Designing a nanobody against the endoribonuclease YoeB

Target, bacterial YoeB: MRLVSDRSAWDDCTHWQTTDRKVLQRINTLIDAALRDPLDGIGKPEQLKYGAAGAWSRRITEEHRLVYLVDGEDLIILQARYHY

Starting nanobody (VHH): QVQLQESGGGLVQPGSSLRLSCAASGFEFDEYHMHWVRQAPGKGPEWVSIITFTGSSANYATSVKGRFSISRDNPSKTLYLQMNSLRPEDSAVYYCARLTYIRKGGEIELAFEYRGQGTQVTVSS

Folding the sequences together gives this model.
Amino acid sequence: MRLVSDRSAWDDCTHWQTTDRKVLQRINTLIDAALRDPLDGIGKPEQLKYGAAGAWSRRITEEHRLVYLVDGEDLIILQARYHY
Amino acid sequence: QVQLQESGGGLVQPGSSLRLSCAASGFEFDEYHMHWVRQAPGKGPEWVSIITFTGSSANYATSVKGRFSISRDNPSKTLYLQMNSLRPEDSAVYYCARLTYIRKGGEIELAFEYRGQGTQVTVSS
Repeated sequence: MRLVSDRSAWDDCTHWQTTDRKVLQRINTLIDAALRDPLDGIGKPEQLKYGAAGAWSRRITEEHRLVYLVDGEDLIILQARYHY
Repeated sequence: QVQLQESGGGLVQPGSSLRLSCAASGFEFDEYHMHWVRQAPGKGPEWVSIITFTGSSANYATSVKGRFSISRDNPSKTLYLQMNSLRPEDSAVYYCARLTYIRKGGEIELAFEYRGQGTQVTVSS
């Protein structure tokens, strides 16, 4: 599968690089798992009820989720941090 | 300042086509996935479509798949929605958007990060 991330999802990752590198390591682990199997694995993958069709989440921390979309051969990263 | 301005809506008969446009400015348009969202009177927003920042991949709500086509022209900073075989239930205000997911009451919900003022599409027999 191809990994696709826009600037917004990338900025989430660079935020974690400077604020909590363990969270970034968790995100990378979750992305690797999602690339092998988008629908099953670590982080309690759940299909989202609302929003983009085919979107899924995996748990990064208590507060934050990795949100991604599967479209054919693409794993599209939508978000890796909630912004408040 | 991020600005998104939708256009191309109108009043049409069922089975008609329309092409919506969205002019973007104030941000690096070609670095962001973009969305269309629609909202009918008295209803909450309904997600319609996503296109990746390069335009290489797109996905659609099941209610519009096969009838609608999202596209983008990054040099002109313009997002499009081609709507074919329009139905009365497609009547809504259509928004061009950058979206974000939020956590609300233990649920993950889709919210606008930025949107335009919308363009009205009305499909009536």

The site on YoeB includes a nonpolar patch formed by Leu48, Val67 and Leu78, along with Leu69, Ile76, the segment from Ser5 to Ser8, and the C-terminal tail. The nanobody meets it with all three binding loops (CDR1, CDR2 and CDR3) and with framework Trp47. Residues are numbered sequentially along each chain, not by an antibody scheme.

All structures and binding outcomes here come from computational prediction, not from measurement. Each step makes one or more swaps in the nanobody and is compared with the baseline, the best design so far.

1. What does Y101F do in CDR3? Prediction: The ranking is essentially unchanged, and the baseline stays. Tyr101 lies against target Leu48, Val67 and Leu78 and hydrogen-bonds to the backbone of target Ala52. Phenylalanine loses that bond but keeps the nonpolar contacts and a backbone hydrogen bond to target Gln79. The hydroxyl therefore appears dispensable.

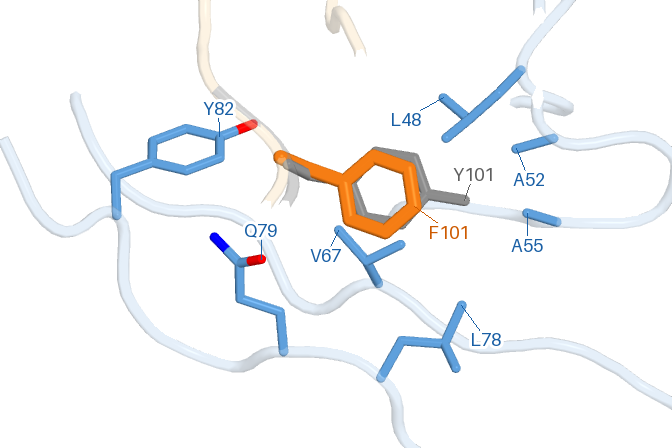
Y101F with target Leu48, Ala52, Val67 and Leu78, showing the old side chain in gray, the new one in orange and target residues in blue. These views use one predicted model apiece and draw its polar contacts as dashes; the text counts only contacts that most of the models share.

2. How does Y32D fare in CDR1? Prediction: It ranks far lower and is dropped. Tyr32 rests on target Arg7 and Ser8, whereas the aspartate variant cannot be placed reliably on YoeB. An acid might seem a natural partner for arginine, but it probably cannot replace the broad surface of the ring.

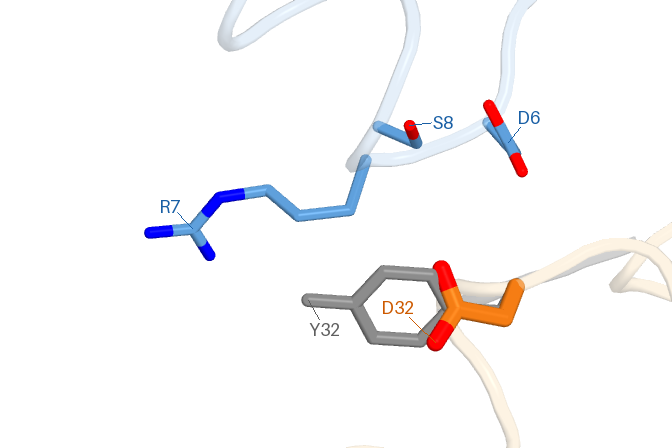
Y32D laid onto the baseline pose, beside target Asp6, Arg7 and Ser8.

3. What happens with F53L/Y101W, in CDR2 and CDR3? Prediction: The pair is predicted to destabilize the complex greatly, so the baseline holds. Phe53 ordinarily covers target Ser5 and Asp6, while Tyr101 occupies the nonpolar patch. The variant has no dependable binding geometry. Tryptophan may be too bulky, or leucine may cover too little, but the two effects cannot be separated.

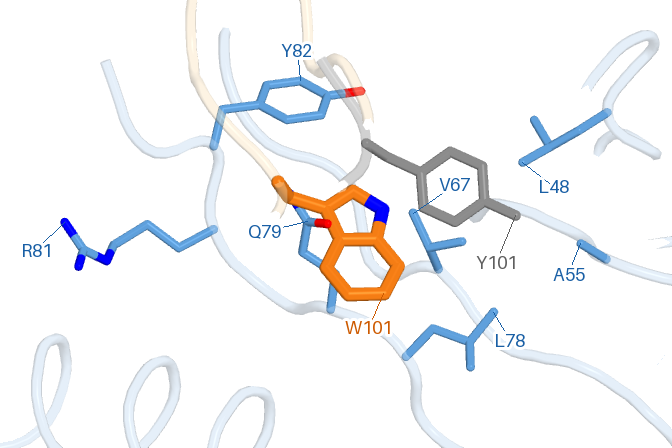
Y101W superimposed on the baseline pose, among target Leu48, Val67, Leu78 and Tyr82.

4. What about Y101R alone? Prediction: This swap is computed to be strongly unfavorable and is discarded. No trustworthy arrangement of the two chains emerges, so the new contacts are unknown. Since phenylalanine is tolerated here, a likely explanation is that target Leu48, Val67 and Leu78 suit a nonpolar ring much better than a flexible, charged side chain.

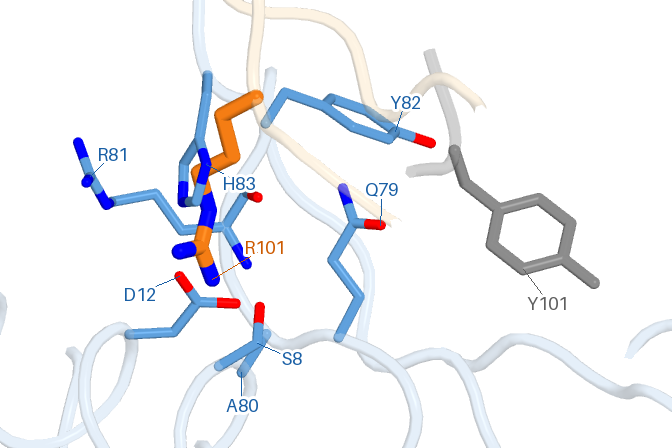
R101 from the Y101R swap, overlaid on the baseline pose near target Asp12, Gln79, Arg81 and His83.

5. Does R103I in CDR3 change the ranking? Prediction: It comes out about level, and Arg103 remains. The arginine hydrogen-bonds to the backbone of target Glu62 and leans on target Tyr82, but it also sits near the like charge of target Arg65. Isoleucine instead lies against Arg65, and nanobody Ile102 picks up contact with Tyr82. Relief from repulsion may offset the lost bond.

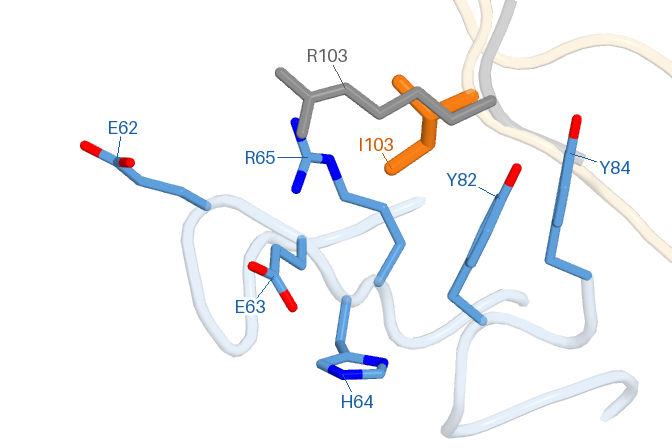
R103I with target Glu62, Arg65 and Tyr82.

6. What is the effect of E28D/A58T, in CDR1 and CDR2? Prediction: The pair is roughly neutral by the score and is not kept. Neither acid at position 28 makes a lasting contact with YoeB. Ala58 only grazes target Asp71, and Thr58 forms a backbone hydrogen bond to it. An added hydrogen bond does not necessarily raise the ranking.

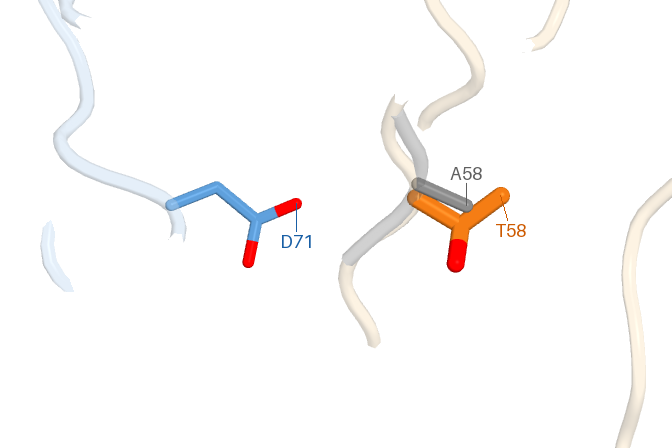
A58T next to target Asp71.

7. How does A58T/K104R/G105D/L110G compare? Prediction: It is far inferior by the score, and all four swaps are set aside. In the baseline, Ala58 brushes target Asp71, CDR3 residues Lys104 and Gly105 have no consistent partner, and Leu110 sits against target Gly51. The variant's placement is too uncertain to read contacts from. Removing one glycine and adding another could alter the shape of CDR3, though no single swap can be blamed.

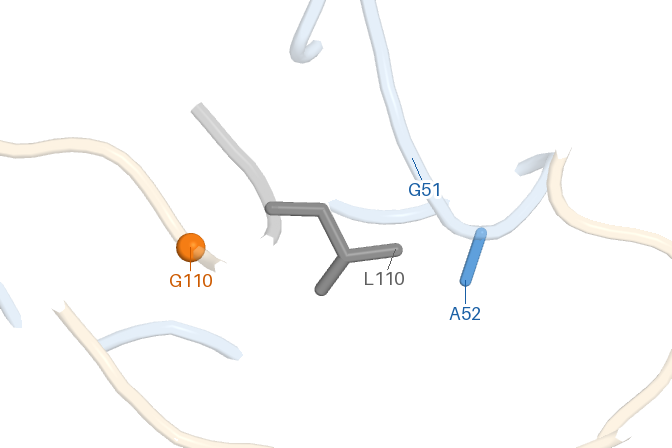
L110G mapped onto the baseline pose, by target Gly51 and Ala52.

8. What follows from T100K in CDR3? Prediction: The swap is predicted to stabilize the complex, and it enters the baseline. Thr100 hydrogen-bonds to target Gln79, while lysine makes only glancing contact with target Gln79 and His83. Elsewhere, nanobody Arg103 gains a backbone hydrogen bond to target Tyr84, and nanobody Glu31 loses its packing against target Arg7. The contacts of lysine itself do not explain the gain, which may come from how CDR3 settles against the target's tail.

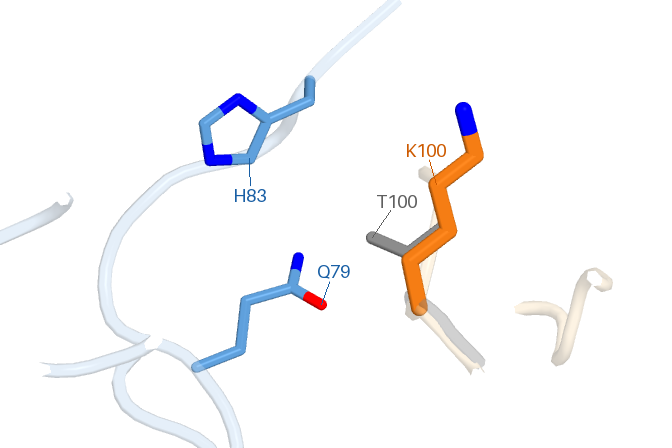
T100K with target Gln79 and His83.

9. Where does Y32R rank? Prediction: It ranks far lower than the baseline, so Tyr32 stays. Arginine still touches target Arg7 and makes a hydrogen bond to target Ser8, but it removes the ring and brings a positive charge beside another. With both aspartate and arginine faring badly, this position seems to favor an uncharged aromatic surface.

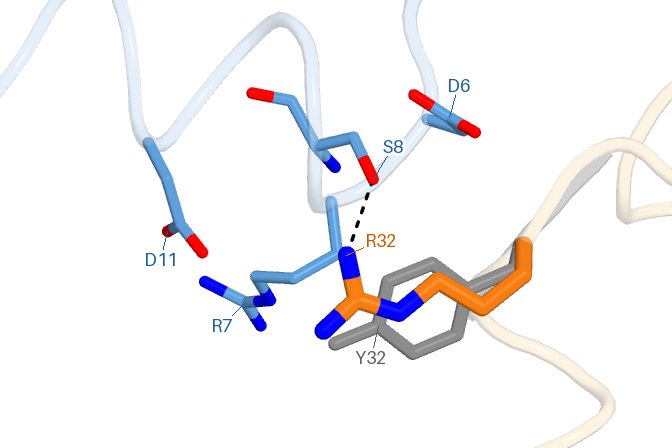
Y32R beside target Asp6, Arg7, Ser8 and Asp11.

10. What does the neighboring swap E31D do? Prediction: It is computed to be unfavorable and is not adopted. In the current baseline, Glu31 forms both a salt bridge and a backbone-to-backbone hydrogen bond with target Arg7. Aspartate keeps the backbone bond and still touches Arg7, but the salt bridge is gone. The charge is the same, so the shorter reach is the likely cause.

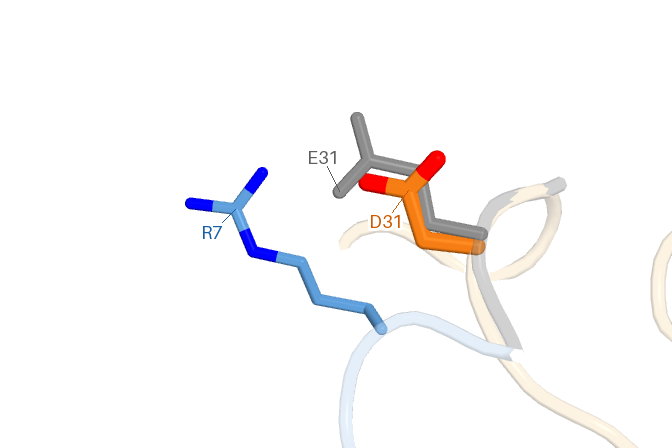
E31D and target Arg7.

11. How does the design respond to I102V in CDR3? Prediction: The score hardly moves, and the baseline keeps Ile102. Both side chains rest against target Tyr84. Valine is branched and nonpolar like isoleucine, and the missing carbon appears to matter little here.

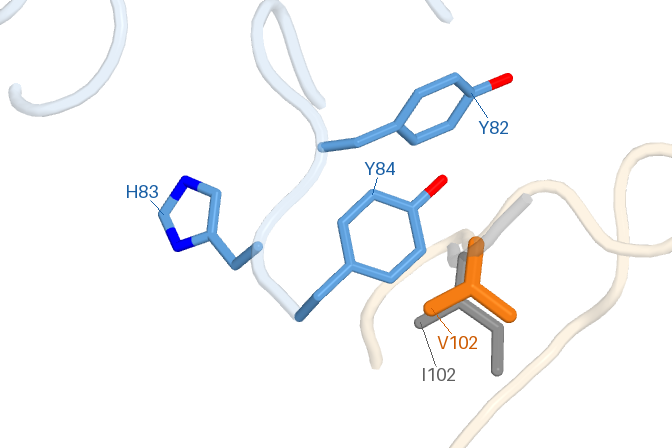
I102V alongside target Tyr82, His83 and Tyr84.

12. What comes of R103L? Prediction: The variant is inferior by the score, leaving the baseline as it is. Leucine removes the like charge near target Arg65 but gives up the hydrogen bonds to target Glu62 and Tyr84. It contacts target Glu63 and Tyr82, with a backbone hydrogen bond to the latter. The lost bonds may outweigh these gains in this setting. Isoleucine is neutral on the earlier baseline of step 5, however, so this is no general rule against nonpolar residues at 103.

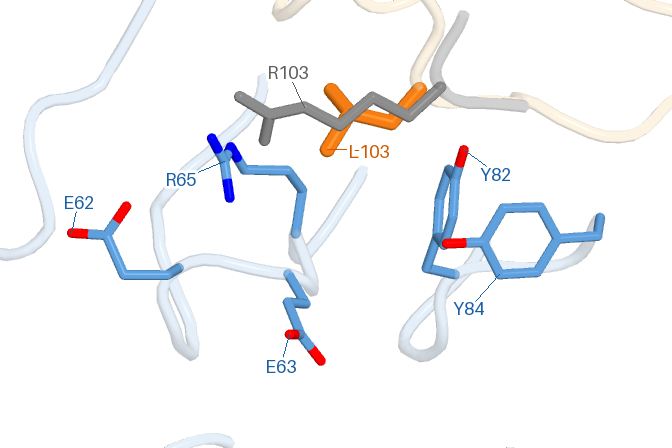
R103L among target Glu62, Glu63, Arg65, Tyr82 and Tyr84.

13. How does T52I/L110I fare, in CDR2 and CDR3? Prediction: It ranks higher, and both swaps are carried forward. Thr52 touches target Ile76, and isoleucine extends that contact to target Val4. At position 110, packing against target Gly51 gives way to light contact with Tyr50 and Gly51. Nanobody Tyr101 also settles against target Gln79 and loses its bond to target Ala52. Wider nonpolar coverage at position 52 is a plausible reason for the gain, but neither swap is tested alone.

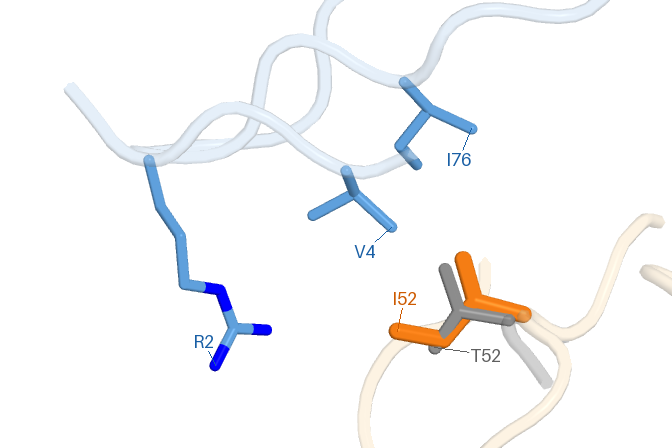
T52I with target Arg2, Val4 and Ile76.

14. What happens when CDR3 takes Y101F/I102V/R103L/I110A? Prediction: The result is about even with the baseline, which is retained. Phe101 preserves the contacts of tyrosine, Val102 lies on target Tyr82 as Ile102 now does, and Ala110 skims target Tyr50 and Gly51 just as Ile110 does. Leu103 trades contact with Tyr82 for packing against target Arg65, without the like charge. The main contacts survive, which may explain why four swaps have so little net effect.

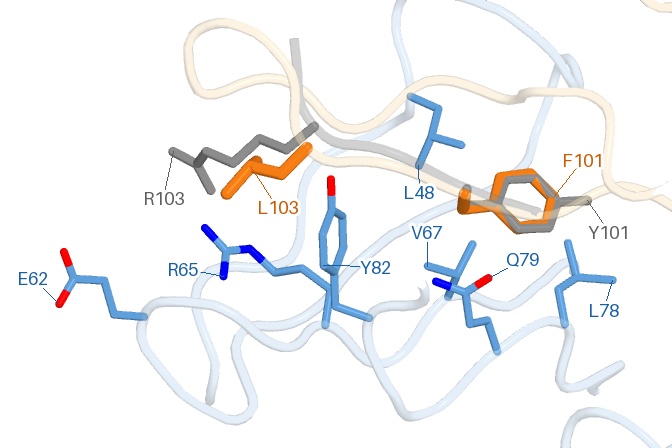
Y101F and R103L with target Leu48, Arg65, Val67, Leu78 and Tyr82.

15. What is the effect of T54D/R103L/I108M/E113D? Prediction: This set is superior by the score and becomes the baseline. Positions 54 in CDR2 and 113 in CDR3 have no persistent target contact before or after. Met108 lies against target Leu48 and Arg65, as isoleucine does. Leu103 only brushes target Glu62, Glu63, Arg65 and Tyr82, but it takes a positive charge away from Arg65. Nanobody Ser56 gains a hydrogen bond to target Arg2, while nanobody Ile52 loses touch with target Val4. Less repulsion and a more adaptable methionine may work together. R103L alone ranks lower in step 12, so the credit belongs to the combination.

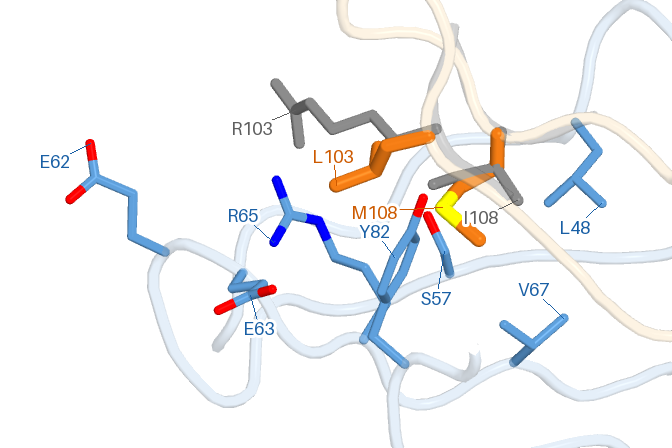
I108M and R103L near target Leu48, Glu62, Glu63, Arg65 and Tyr82.

16. How does K100F/Y101F/L103R/M108V compare? Prediction: These CDR3 swaps are predicted to destabilize the complex severely, and none is kept. The nanobody shifts on the target. Lys100, which by now hydrogen-bonds to the backbone of target Tyr84, becomes a phenylalanine that scarcely reaches target Gln79. Phe101 leaves the nonpolar patch for Tyr84, where Arg103 also lands. Val108 loses target Leu48 and Arg65 and only grazes target Lys49. Contacts with target Asp6, Tyr50 and Tyr82 are lost elsewhere. Because Y101F is tolerated in steps 1 and 14, the other swaps or their combination probably cause the shift.

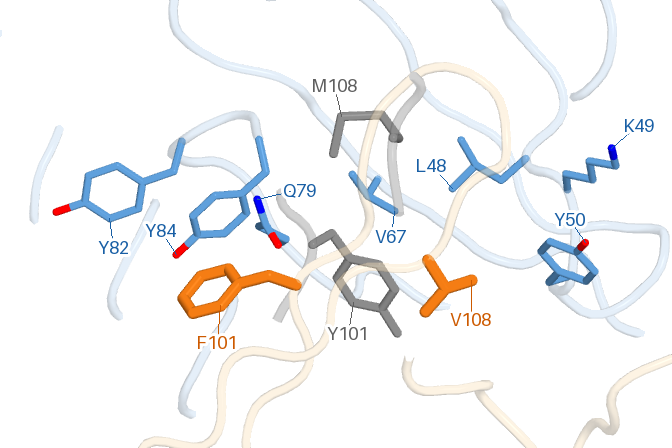
Y101F and M108V with target Leu48, Lys49, Val67, Gln79 and Tyr84.

The best design overall is the one from step 15. It carries T52I/T54D/T100K/R103L/I108M/L110I/E113D, ranks far higher than the starting nanobody, and has a confidently predicted interface.

Final nanobody: QVQLQESGGGLVQPGSSLRLSCAASGFEFDEYHMHWVRQAPGKGPEWVSIIIFDGSSANYATSVKGRFSISRDNPSKTLYLQMNSLRPEDSAVYYCARLKYILKGGEMEIAFDYRGQGTQVTVSS

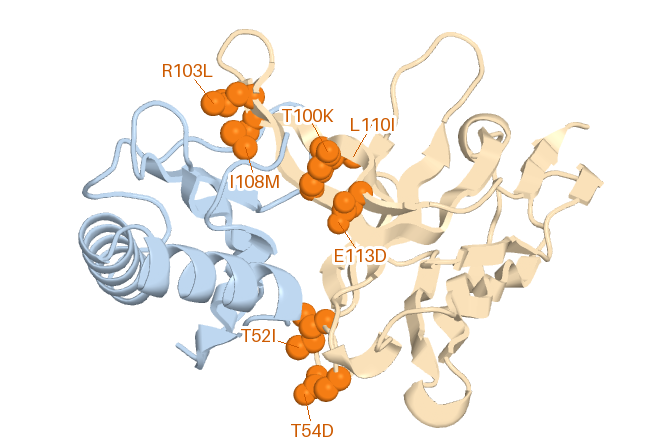
The whole final complex, with YoeB in pale blue, the nanobody in pale orange and the side chains that differ from the start as orange spheres.

What does YoeB want from a binder? In CDR3, the predictions favor tyrosine or phenylalanine at position 101, with the ring on target Leu48, Val67 and Leu78 and the backbone bonded to target Gln79. They prefer lysine to threonine at 100, the only gain traced to a single swap. Isoleucine or valine serves at 102, against the target's tail, and methionine or isoleucine at 108 covers target Leu48 and Arg65. The choice at 103 depends on the surrounding sequence.

In CDR1, the predictions favor tyrosine at 32 and glutamate at 31, which is long enough to form a salt bridge with target Arg7. In CDR2, the best design places nonpolar Ile50 and Ile52 on target Leu69 and Ile76, and Phe53 across target Val4 to Asp6. It also retains Trp47 against target Gly51 to Ala53 and the salt bridge from Glu107 to target Lys49, although none of these five nanobody positions is tested on its own.

The predictions argue against aspartate or arginine at 32, arginine at 101 and a shorter acid at 31. They also suggest caution with combined swaps that enlarge the ring at 101, relocate glycines in CDR3 or draw that loop off the nonpolar patch.